# Designing a minibinder against a bacterial EndoU domain

The binder covers an exposed strand edge, the hydrophobic side chains beside it, and the neighbouring loops and short helical segments of an EndoU nuclease domain-containing protein from Flavobacterium sediminis. It is a minibinder of 64 residues with three helices.

Target sequence: MGLEKHLDELVEIINKRKNSFLKYSSKFDENFINHLSGDVEIIKPKLSDIWINSKEWLYRGLQGQGGHWLNESLIVRDIIYPSGISKVKDIPPDIPFRARIGVKSLKGKLFPKNEISSMFPRNWSKERIMEEVAFVYENAQKDASLTKRMATNSNFGKIEGECTNGFKILIEIDINGNIMNAYPKL

Starting binder sequence: MRELTPEEEAAIEAIIAAADPDGTGRLNREQLELFLDLREQFMERFGYTEEEFDQAFAQVLLAQ

Predicted starting complex, target first:
Amino acid sequence: MGLEKHLDELVEIINKRKNSFLKYSSKFDENFINHLSGDVEIIKPKLSDIWINSKEWLYRGLQGQGGHWLNESLIVRDIIYPSGISKVKDIPPDIPFRARIGVKSLKGKLFPKNEISSMFPRNWSKERIMEEVAFVYENAQKDASLTKRMATNSNFGKIEGECTNGFKILIEIDINGNIMNAYPKL
Amino acid sequence: MRELTPEEEAAIEAIIAAADPDGTGRLNREQLELFLDLREQFMERFGYTEEEFDQAFAQVLLAQ
Repeated sequence: MGLEKHLDELVEIINKRKNSFLKYSSKFDENFINHLSGDVEIIKPKLSDIWINSKEWLYRGLQGQGGHWLNESLIVRDIIYPSGISKVKDIPPDIPFRARIGVKSLKGKLFPKNEISSMFPRNWSKERIMEEVAFVYENAQKDASLTKRMATNSNFGKIEGECTNGFKILIEIDINGNIMNAYPKL
Repeated sequence: MRELTPEEEAAIEAIIAAADPDGTGRLNREQLELFLDLREQFMERFGYTEEEFDQAFAQVLLAQ
């Protein structure tokens, strides 16, 4: 069972996740990729925010959100995991990571995200991400213990499972089972 | 803190409505660029600095 067996196993794995995507591609919300790429939330201020410092008021009213897939619209502000790495290029390309990020506008204005972002591997395309998410989503449909984590009107449902790369992905779904968000569970 | 005129307040409300027509509170990339373009137009028209706009924007959001 030499090189040919290993190639056959790799091809089977790839075909399996591609087939999952073909089956469930319509379940992805139209804004799924935009959110993973980074979007911006309008943040309603508290009254105290308006009076903190009139000369140097820093409230922008907009805050980065999502941002689980590195792309040209995201800036990595800090690398949290793996520890001891200061430059994005030094992150192993095939593992998920954790970082503080910001969404960058076309003219370079930065909108930081407050929460640490769990990031898909740097070498994954958006197509690879959707295939892996669909793979996890399909397997969760077959696991009766997970199919009852239904969304409510006010909260997304949650599904999690192991992707073909061996790490867990958490998937957020709406009340109709549409895939709204996903990120590595680290 | 600069006081908003009724015209300025209405203009900021129009910017929000244009960029976020569904009221989701979330701007995708295209909507963010629209918001920023309209923000620039507002600042030029009414003589606002970025800090003054951000404060005015916060006031309008707080009133909602």

All structures and binding outcomes here are computed predictions, not measurements. Each step makes substitutions in the reference, meaning the best design so far, and is compared with it. Substitutions carry forward only when a step becomes the new reference.

## Step 1: L27I+E33M

Binder L27, in the loop before helix 2, forms a backbone hydrogen bond with target V40 and rests against target I42. Binder E33, in helix 2, contacts target L106 and hydrogen-bonds to its backbone.

If the binder receives L27I+E33M, it is predicted to bind far less strongly. No reliable bound arrangement emerges. Isoleucine's branching near the backbone may disturb the strand pairing, or methionine may forfeit a useful hydrogen bond.

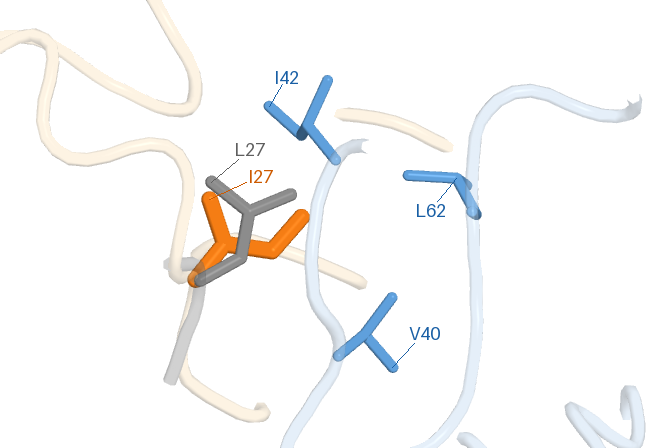
L27I beside target V40, I42 and L62, with the old side chain gray, the new one orange and target residues blue. Only one of the repeated predictions is pictured each time, with dashes for its possible hydrogen bonds; the text follows the consensus of the predictions, so the two can differ.

## Step 2: L32F+E51N

Binder L32, in helix 2, sits against target V40 and F111. Binder E51, in helix 3, has no consistent partner.

L32F+E51N leaves predicted binding about equally good, and the reference stands. F32 also reaches target L62 and S105, while N51 grazes target W57. Binder F57 and L61 lose some packing, which may offset these gains.

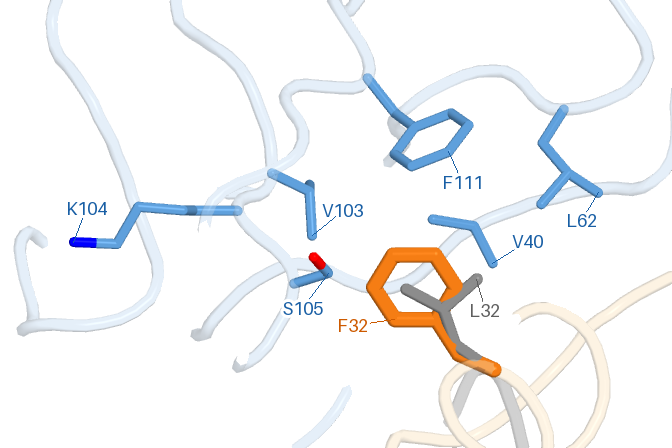
L32F among target V40, L62, S105 and F111.

## Step 3: L27A+Q55N+L61F

Binder L27 lies along target V40 and I42. In helix 3, binder Q55 hydrogen-bonds to the backbone of target S54, and binder L61 meets target I42 and P45.

With L27A+Q55N+L61F, predicted affinity falls sharply. The binder's placement becomes uncertain, so contacts cannot explain the loss. Alanine may leave a gap, or phenylalanine may crowd its site.

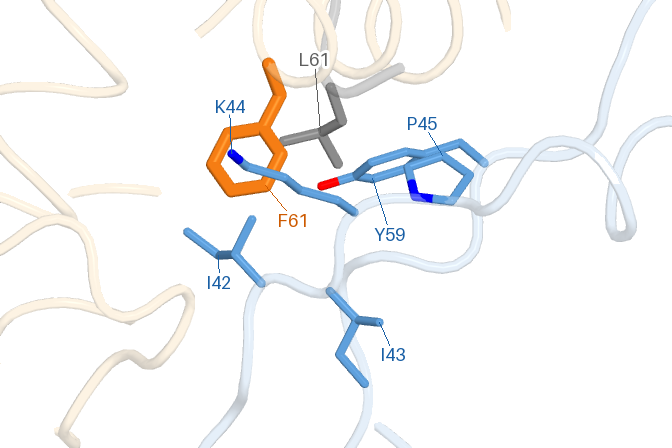
L61F near target I42, P45 and Y59.

## Step 4: I16L+L32I+F57L

Binder I16, in helix 1, makes no regular target contact. Binder L32 touches target V40 and F111, and binder F57, in helix 3, lies against target G61 and L62.

If these substitutions are made, the binder is expected to bind less strongly. I32 keeps target V40 but loses F111, L57 only skims target Y59 and G61, and L16 just reaches target I42. Thinner hydrophobic packing is a likely cause, though no substitution is isolated.

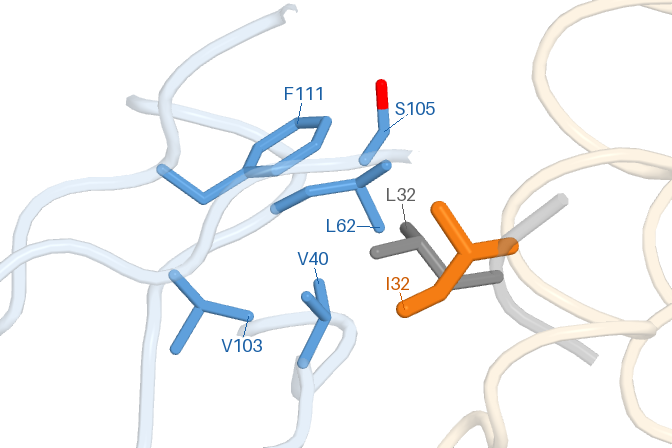
L32I beside target V40, L62 and F111.

## Step 5: L32V+L61G+L62I

Binder L32 covers target V40 and F111. Near the end of helix 3, binder L61 contacts target I42 and P45, and binder L62 contacts target P45, L47 and I50.

L32V+L61G+L62I leaves a far weaker predicted binder, with no dependable position on the target. Shrinking or reshaping three leucines probably loosens both helices at once, and glycine may also destabilize helix 3.

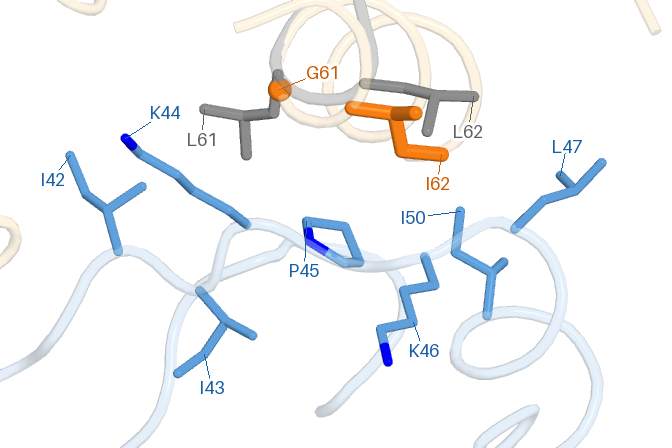
L62I and L61G near target I42, P45, L47 and I50.

## Step 6: A58G

Binder A58, in helix 3, tucks against target I50 and Y59.

With A58G, computed affinity stays about where it was, and the substitution is not kept. G58 makes only faint contact with target P45, I50 and W57, suggesting that the alanine methyl group contributes little.

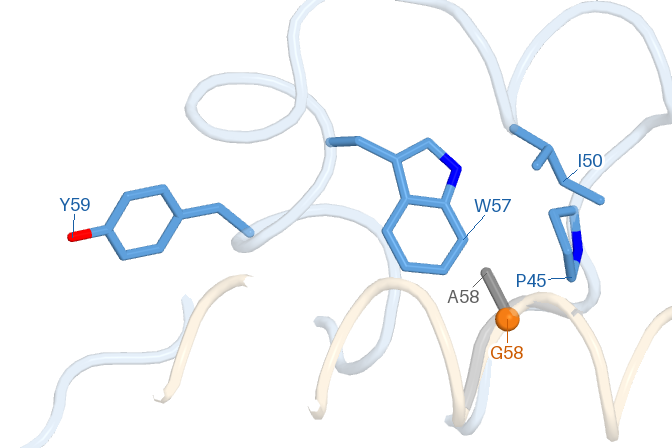
A58G beside target P45, I50, W57 and Y59.

## Step 7: R29N

Binder R29, at the start of helix 2, hydrogen-bonds to target N71 and S73.

If the binder carries R29N, it is predicted to bind less strongly. N29 merely brushes target G38 and S73. Asparagine is probably too short to reproduce arginine's hydrogen bonds and offers little nonpolar surface in exchange.

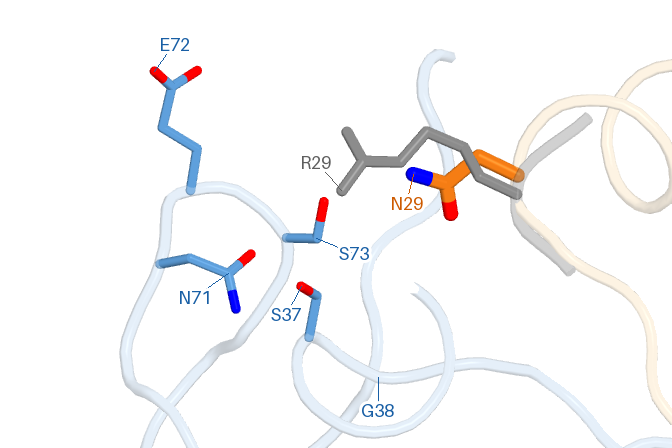
R29N near target G38, N71 and S73.

## Step 8: E33M+F35L+E51D

In helix 2, binder E33 engages target L106 and its backbone, and binder F35 leans on target L62. Binder E51 has no lasting target contact.

E33M+F35L+E51D leaves the binder much weaker in the prediction, and the complex is too uncertain to read contacts from. E33M is shared with step 1, which casts suspicion on removing that carboxylate, but the lost aromatic ring at position 35 could also matter.

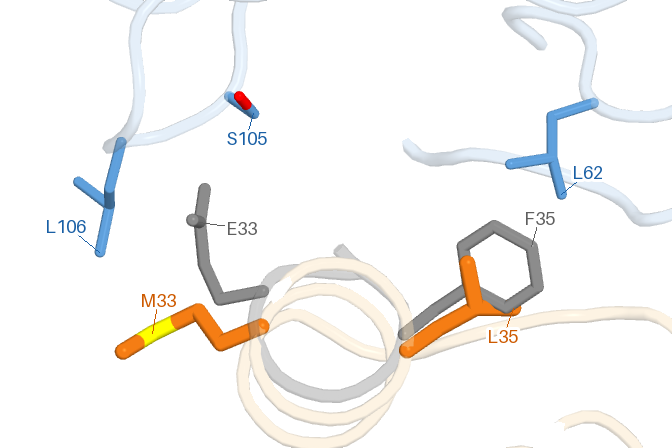
E33M and F35L with target L62, S105 and L106.

## Step 9: D54R

Binder D54, in helix 3, lies against target R60.

With D54R, predicted affinity rises, and this design becomes the reference. R54 retains the contact with target R60 and adds a hydrogen bond to the backbone of target Y59. Binder E50 gains a salt bridge to target K109, and binder F57 trades target L62 for I42 and Y59. Arginine's length and hydrogen-bond donors seem to suit this loop, despite the positive charge of target R60.

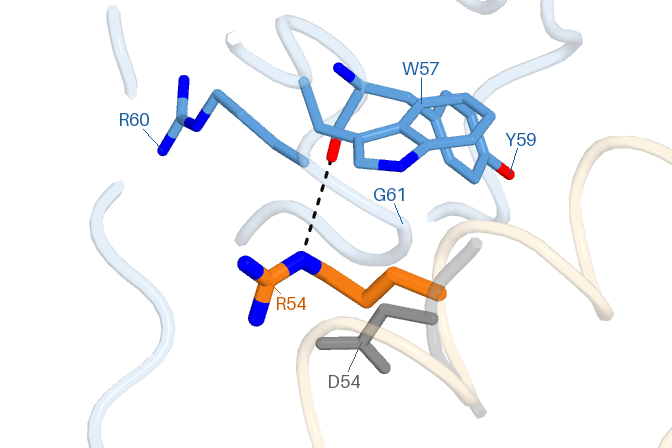
D54R beside target W57, Y59, R60 and G61.

## Step 10: R29L+F57L

In the reference, binder R29 hydrogen-bonds to target S73, and binder F57 contacts target I42 and Y59.

If R29L+F57L is introduced, the binder is expected to bind more strongly, and it becomes the reference. L29 settles against target S73 and L106, while L57 keeps only target Y59. Binder R26 and L32 pick up target D39 and S105, respectively. Leucine at position 29 plausibly supplies nonpolar packing that asparagine cannot, although neither substitution is tested alone.

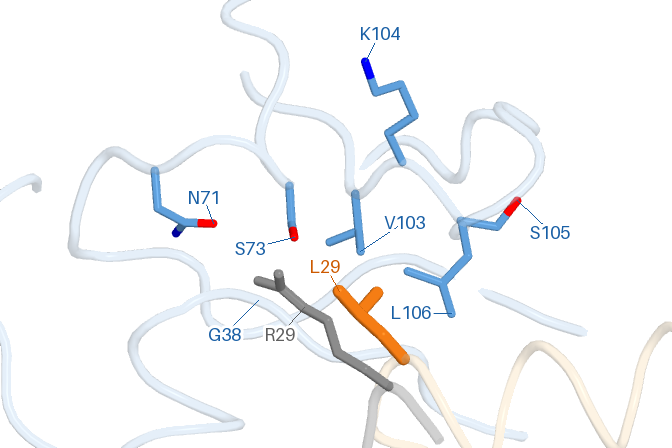
R29L among target N71, S73, S105 and L106.

## Step 11: M1Q+E50A+A58G

The binder's N-terminal M1 touches target I50 and W57. In helix 3, binder E50 pairs with target K109, and binder A58 meets target P45, I50 and Y59.

M1Q+E50A+A58G leaves a roughly equal predicted binder, so the reference is unchanged. Q1 and A50 have no stable partners, and G58 lightly touches target P45 and Y59. The lost interactions, including the salt bridge, appear dispensable.

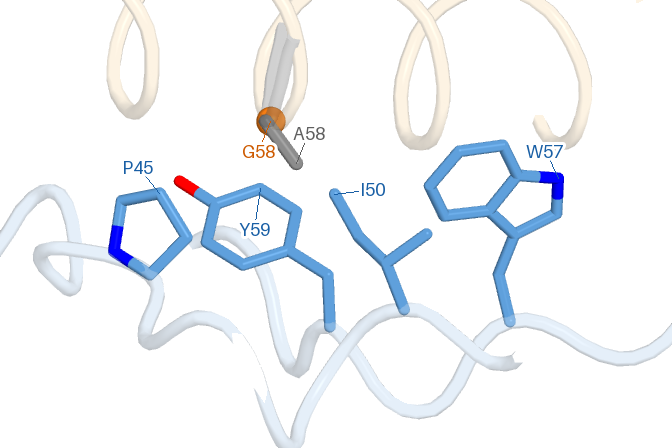
A58G with target P45, I50, W57 and Y59.

## Step 12: D22G

Binder D22, in the loop after helix 1, sits close to the likewise negative target E30.

With D22G, modelled affinity is essentially unchanged, and the reference keeps D22. G22 has no regular target contact, and binder R54 loses its hydrogen bond to target Y59. Relief of the repulsion may cancel that loss, or both effects may be small.

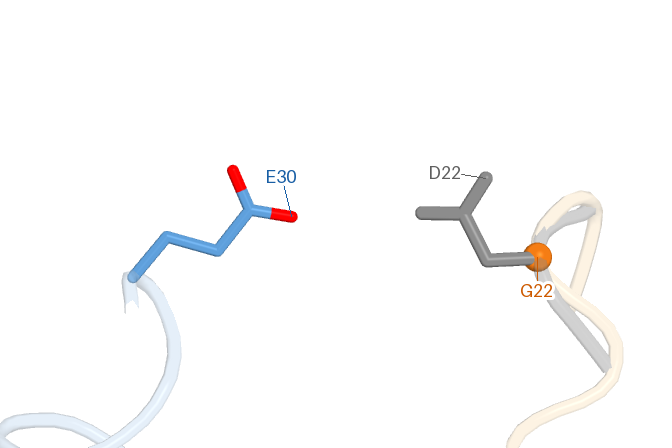
D22G near target E30.

## Step 13: E30K+E33D+A58G

The binder's own E30, in helix 2, has no consistent target contact. Binder E33 rests on target L106, and binder A58 on target P45, I50 and Y59.

If the binder takes E30K+E33D+A58G, it is predicted to bind more strongly, and all three substitutions enter the reference. D33 keeps target L106 and forms a salt bridge with target K107. K30 finds no steady partner, and G58 grazes target P45, W57 and Y59. Since A58G alone is neutral in step 6, the shorter acid's salt bridge is a plausible cause, but a longer-range charge effect from K30 cannot be excluded.

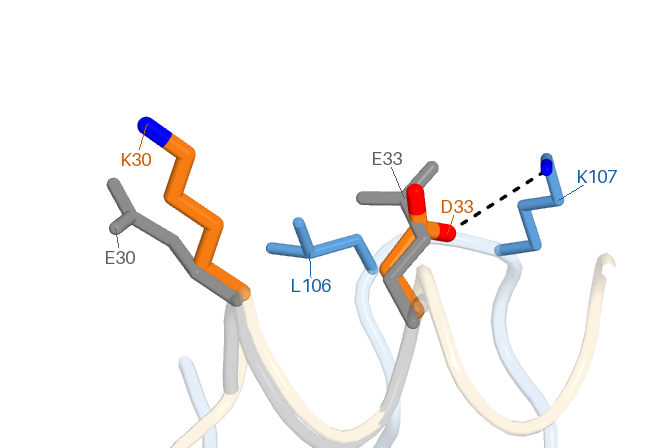
E33D and E30K with target L106 and K107.

## Step 14: L61V+Q64K

Binder L61 presses against target P45, while the binder's C-terminal Q64 has no settled partner.

L61V+Q64K leaves predicted binding far weaker. V61 contacts target K44 and P45, K64 just reaches target K44, and binder L62 loses target K46. These modest changes do not fully explain so large a drop. Valine's poorer fit to a helix or repulsion between the lysines may contribute.

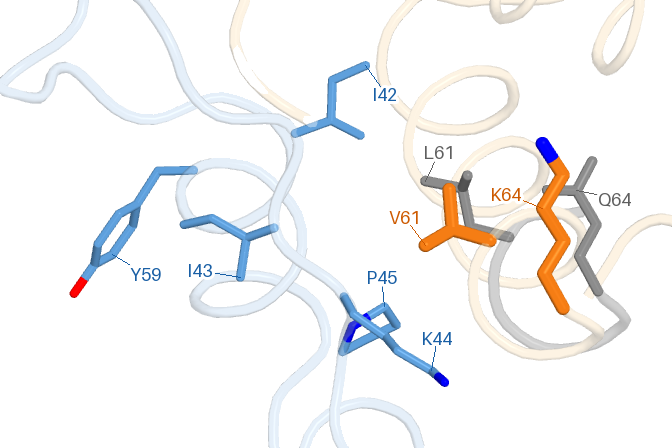
L61V and Q64K near target I42, K44 and P45.

## Step 15: M1V+R54E

Binder M1 touches target W57. Binder R54 stretches along target Y59, R60 and G61 and hydrogen-bonds to the Y59 backbone.

With M1V+R54E, computed affinity falls. V1 disengages, E54 keeps only a hydrogen bond to the backbone of target G61, and binder L57 loses target Y59. Because replacing M1 is tolerated in step 11, the loss of arginine is the likelier cause, in line with its advantage over aspartate in step 9.

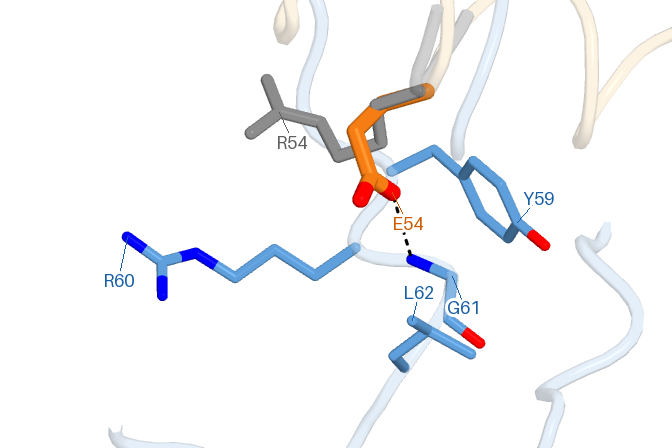
R54E beside target Y59, R60, G61 and L62.

## Step 16: L27F+L57R

Binder L27 pairs with the backbone of target V40 and contacts target I42. Binder L57 rests against target Y59.

If L27F+L57R is applied, the binder is expected to bind far less strongly. No trustworthy complex results. Phenylalanine may be too bulky beside the strand, or arginine may bring a charge into nonpolar surroundings.

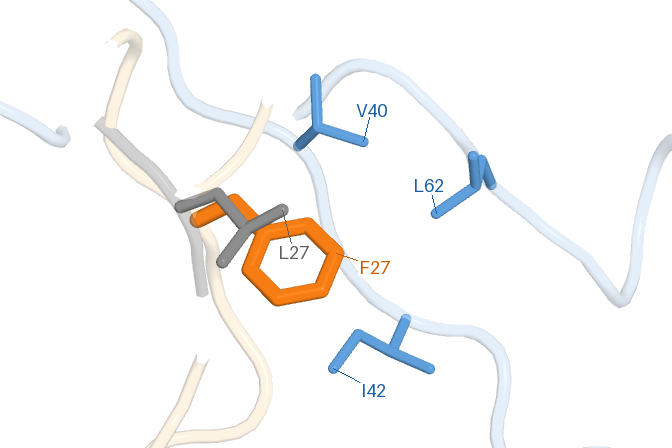
L27F near target V40, I42 and L62.

## Step 17: L62Q

Binder L62 nestles among target P45, K46, L47 and I50.

L62Q leaves a much weaker predicted binder. Q62 retains only a glancing contact with target P45, and binder R54 and L57 lose packing against target G61 and Y59, respectively. A polar amide probably suits this largely hydrophobic patch poorly, loosening the seating of helix 3.

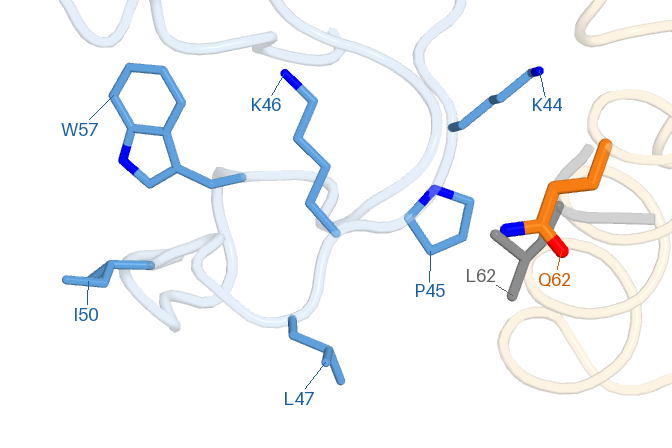
L62Q among target P45, K46, L47 and I50.

## The best design and what the target wants

The best design is the reference from step 13. It carries R29L+E30K+E33D+D54R+F57L+A58G and is predicted to bind far more strongly than the start, with a confidently modelled interface.

Final binder sequence: MRELTPEEEAAIEAIIAAADPDGTGRLNLKQLDLFLDLREQFMERFGYTEEEFRQALGQVLLAQ

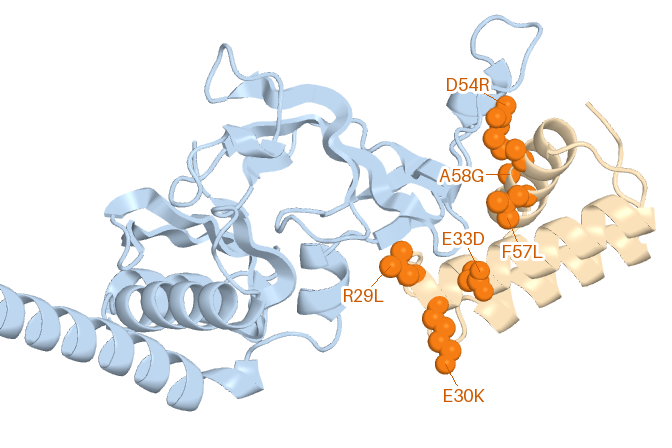
The final complex, with the target pale blue, the binder pale orange and side chains that differ from the start as orange spheres.

The predictions favor a loop that pairs with the target's strand edge, flanked by two helices bearing nonpolar side chains. Binder G25 and L27 make backbone hydrogen bonds with target I42 and V40. On helix 2, the favored set is leucine at 29 against target S73 and L106, leucine or phenylalanine at 32 against target V40 and F111, and aspartate at 33 beside target K107, although these preferences come from combined substitutions. Binder F35 and L36 extend the hydrophobic face to target L62 and F111.

The clearest evidence concerns helix 3, where single substitutions favor arginine at 54 along target Y59 to G61, and leucine at 62 in the patch formed by target P45, L47 and I50. Binder positions 1, 22, 50 and 58 appear more forgiving.

The predictions argue against glutamine at binder position 62, an acid at 54 and asparagine at 29. They also favor keeping binder L27, L61 and the acid at 33: every design that removes one has far weaker predicted binding, though always alongside other substitutions.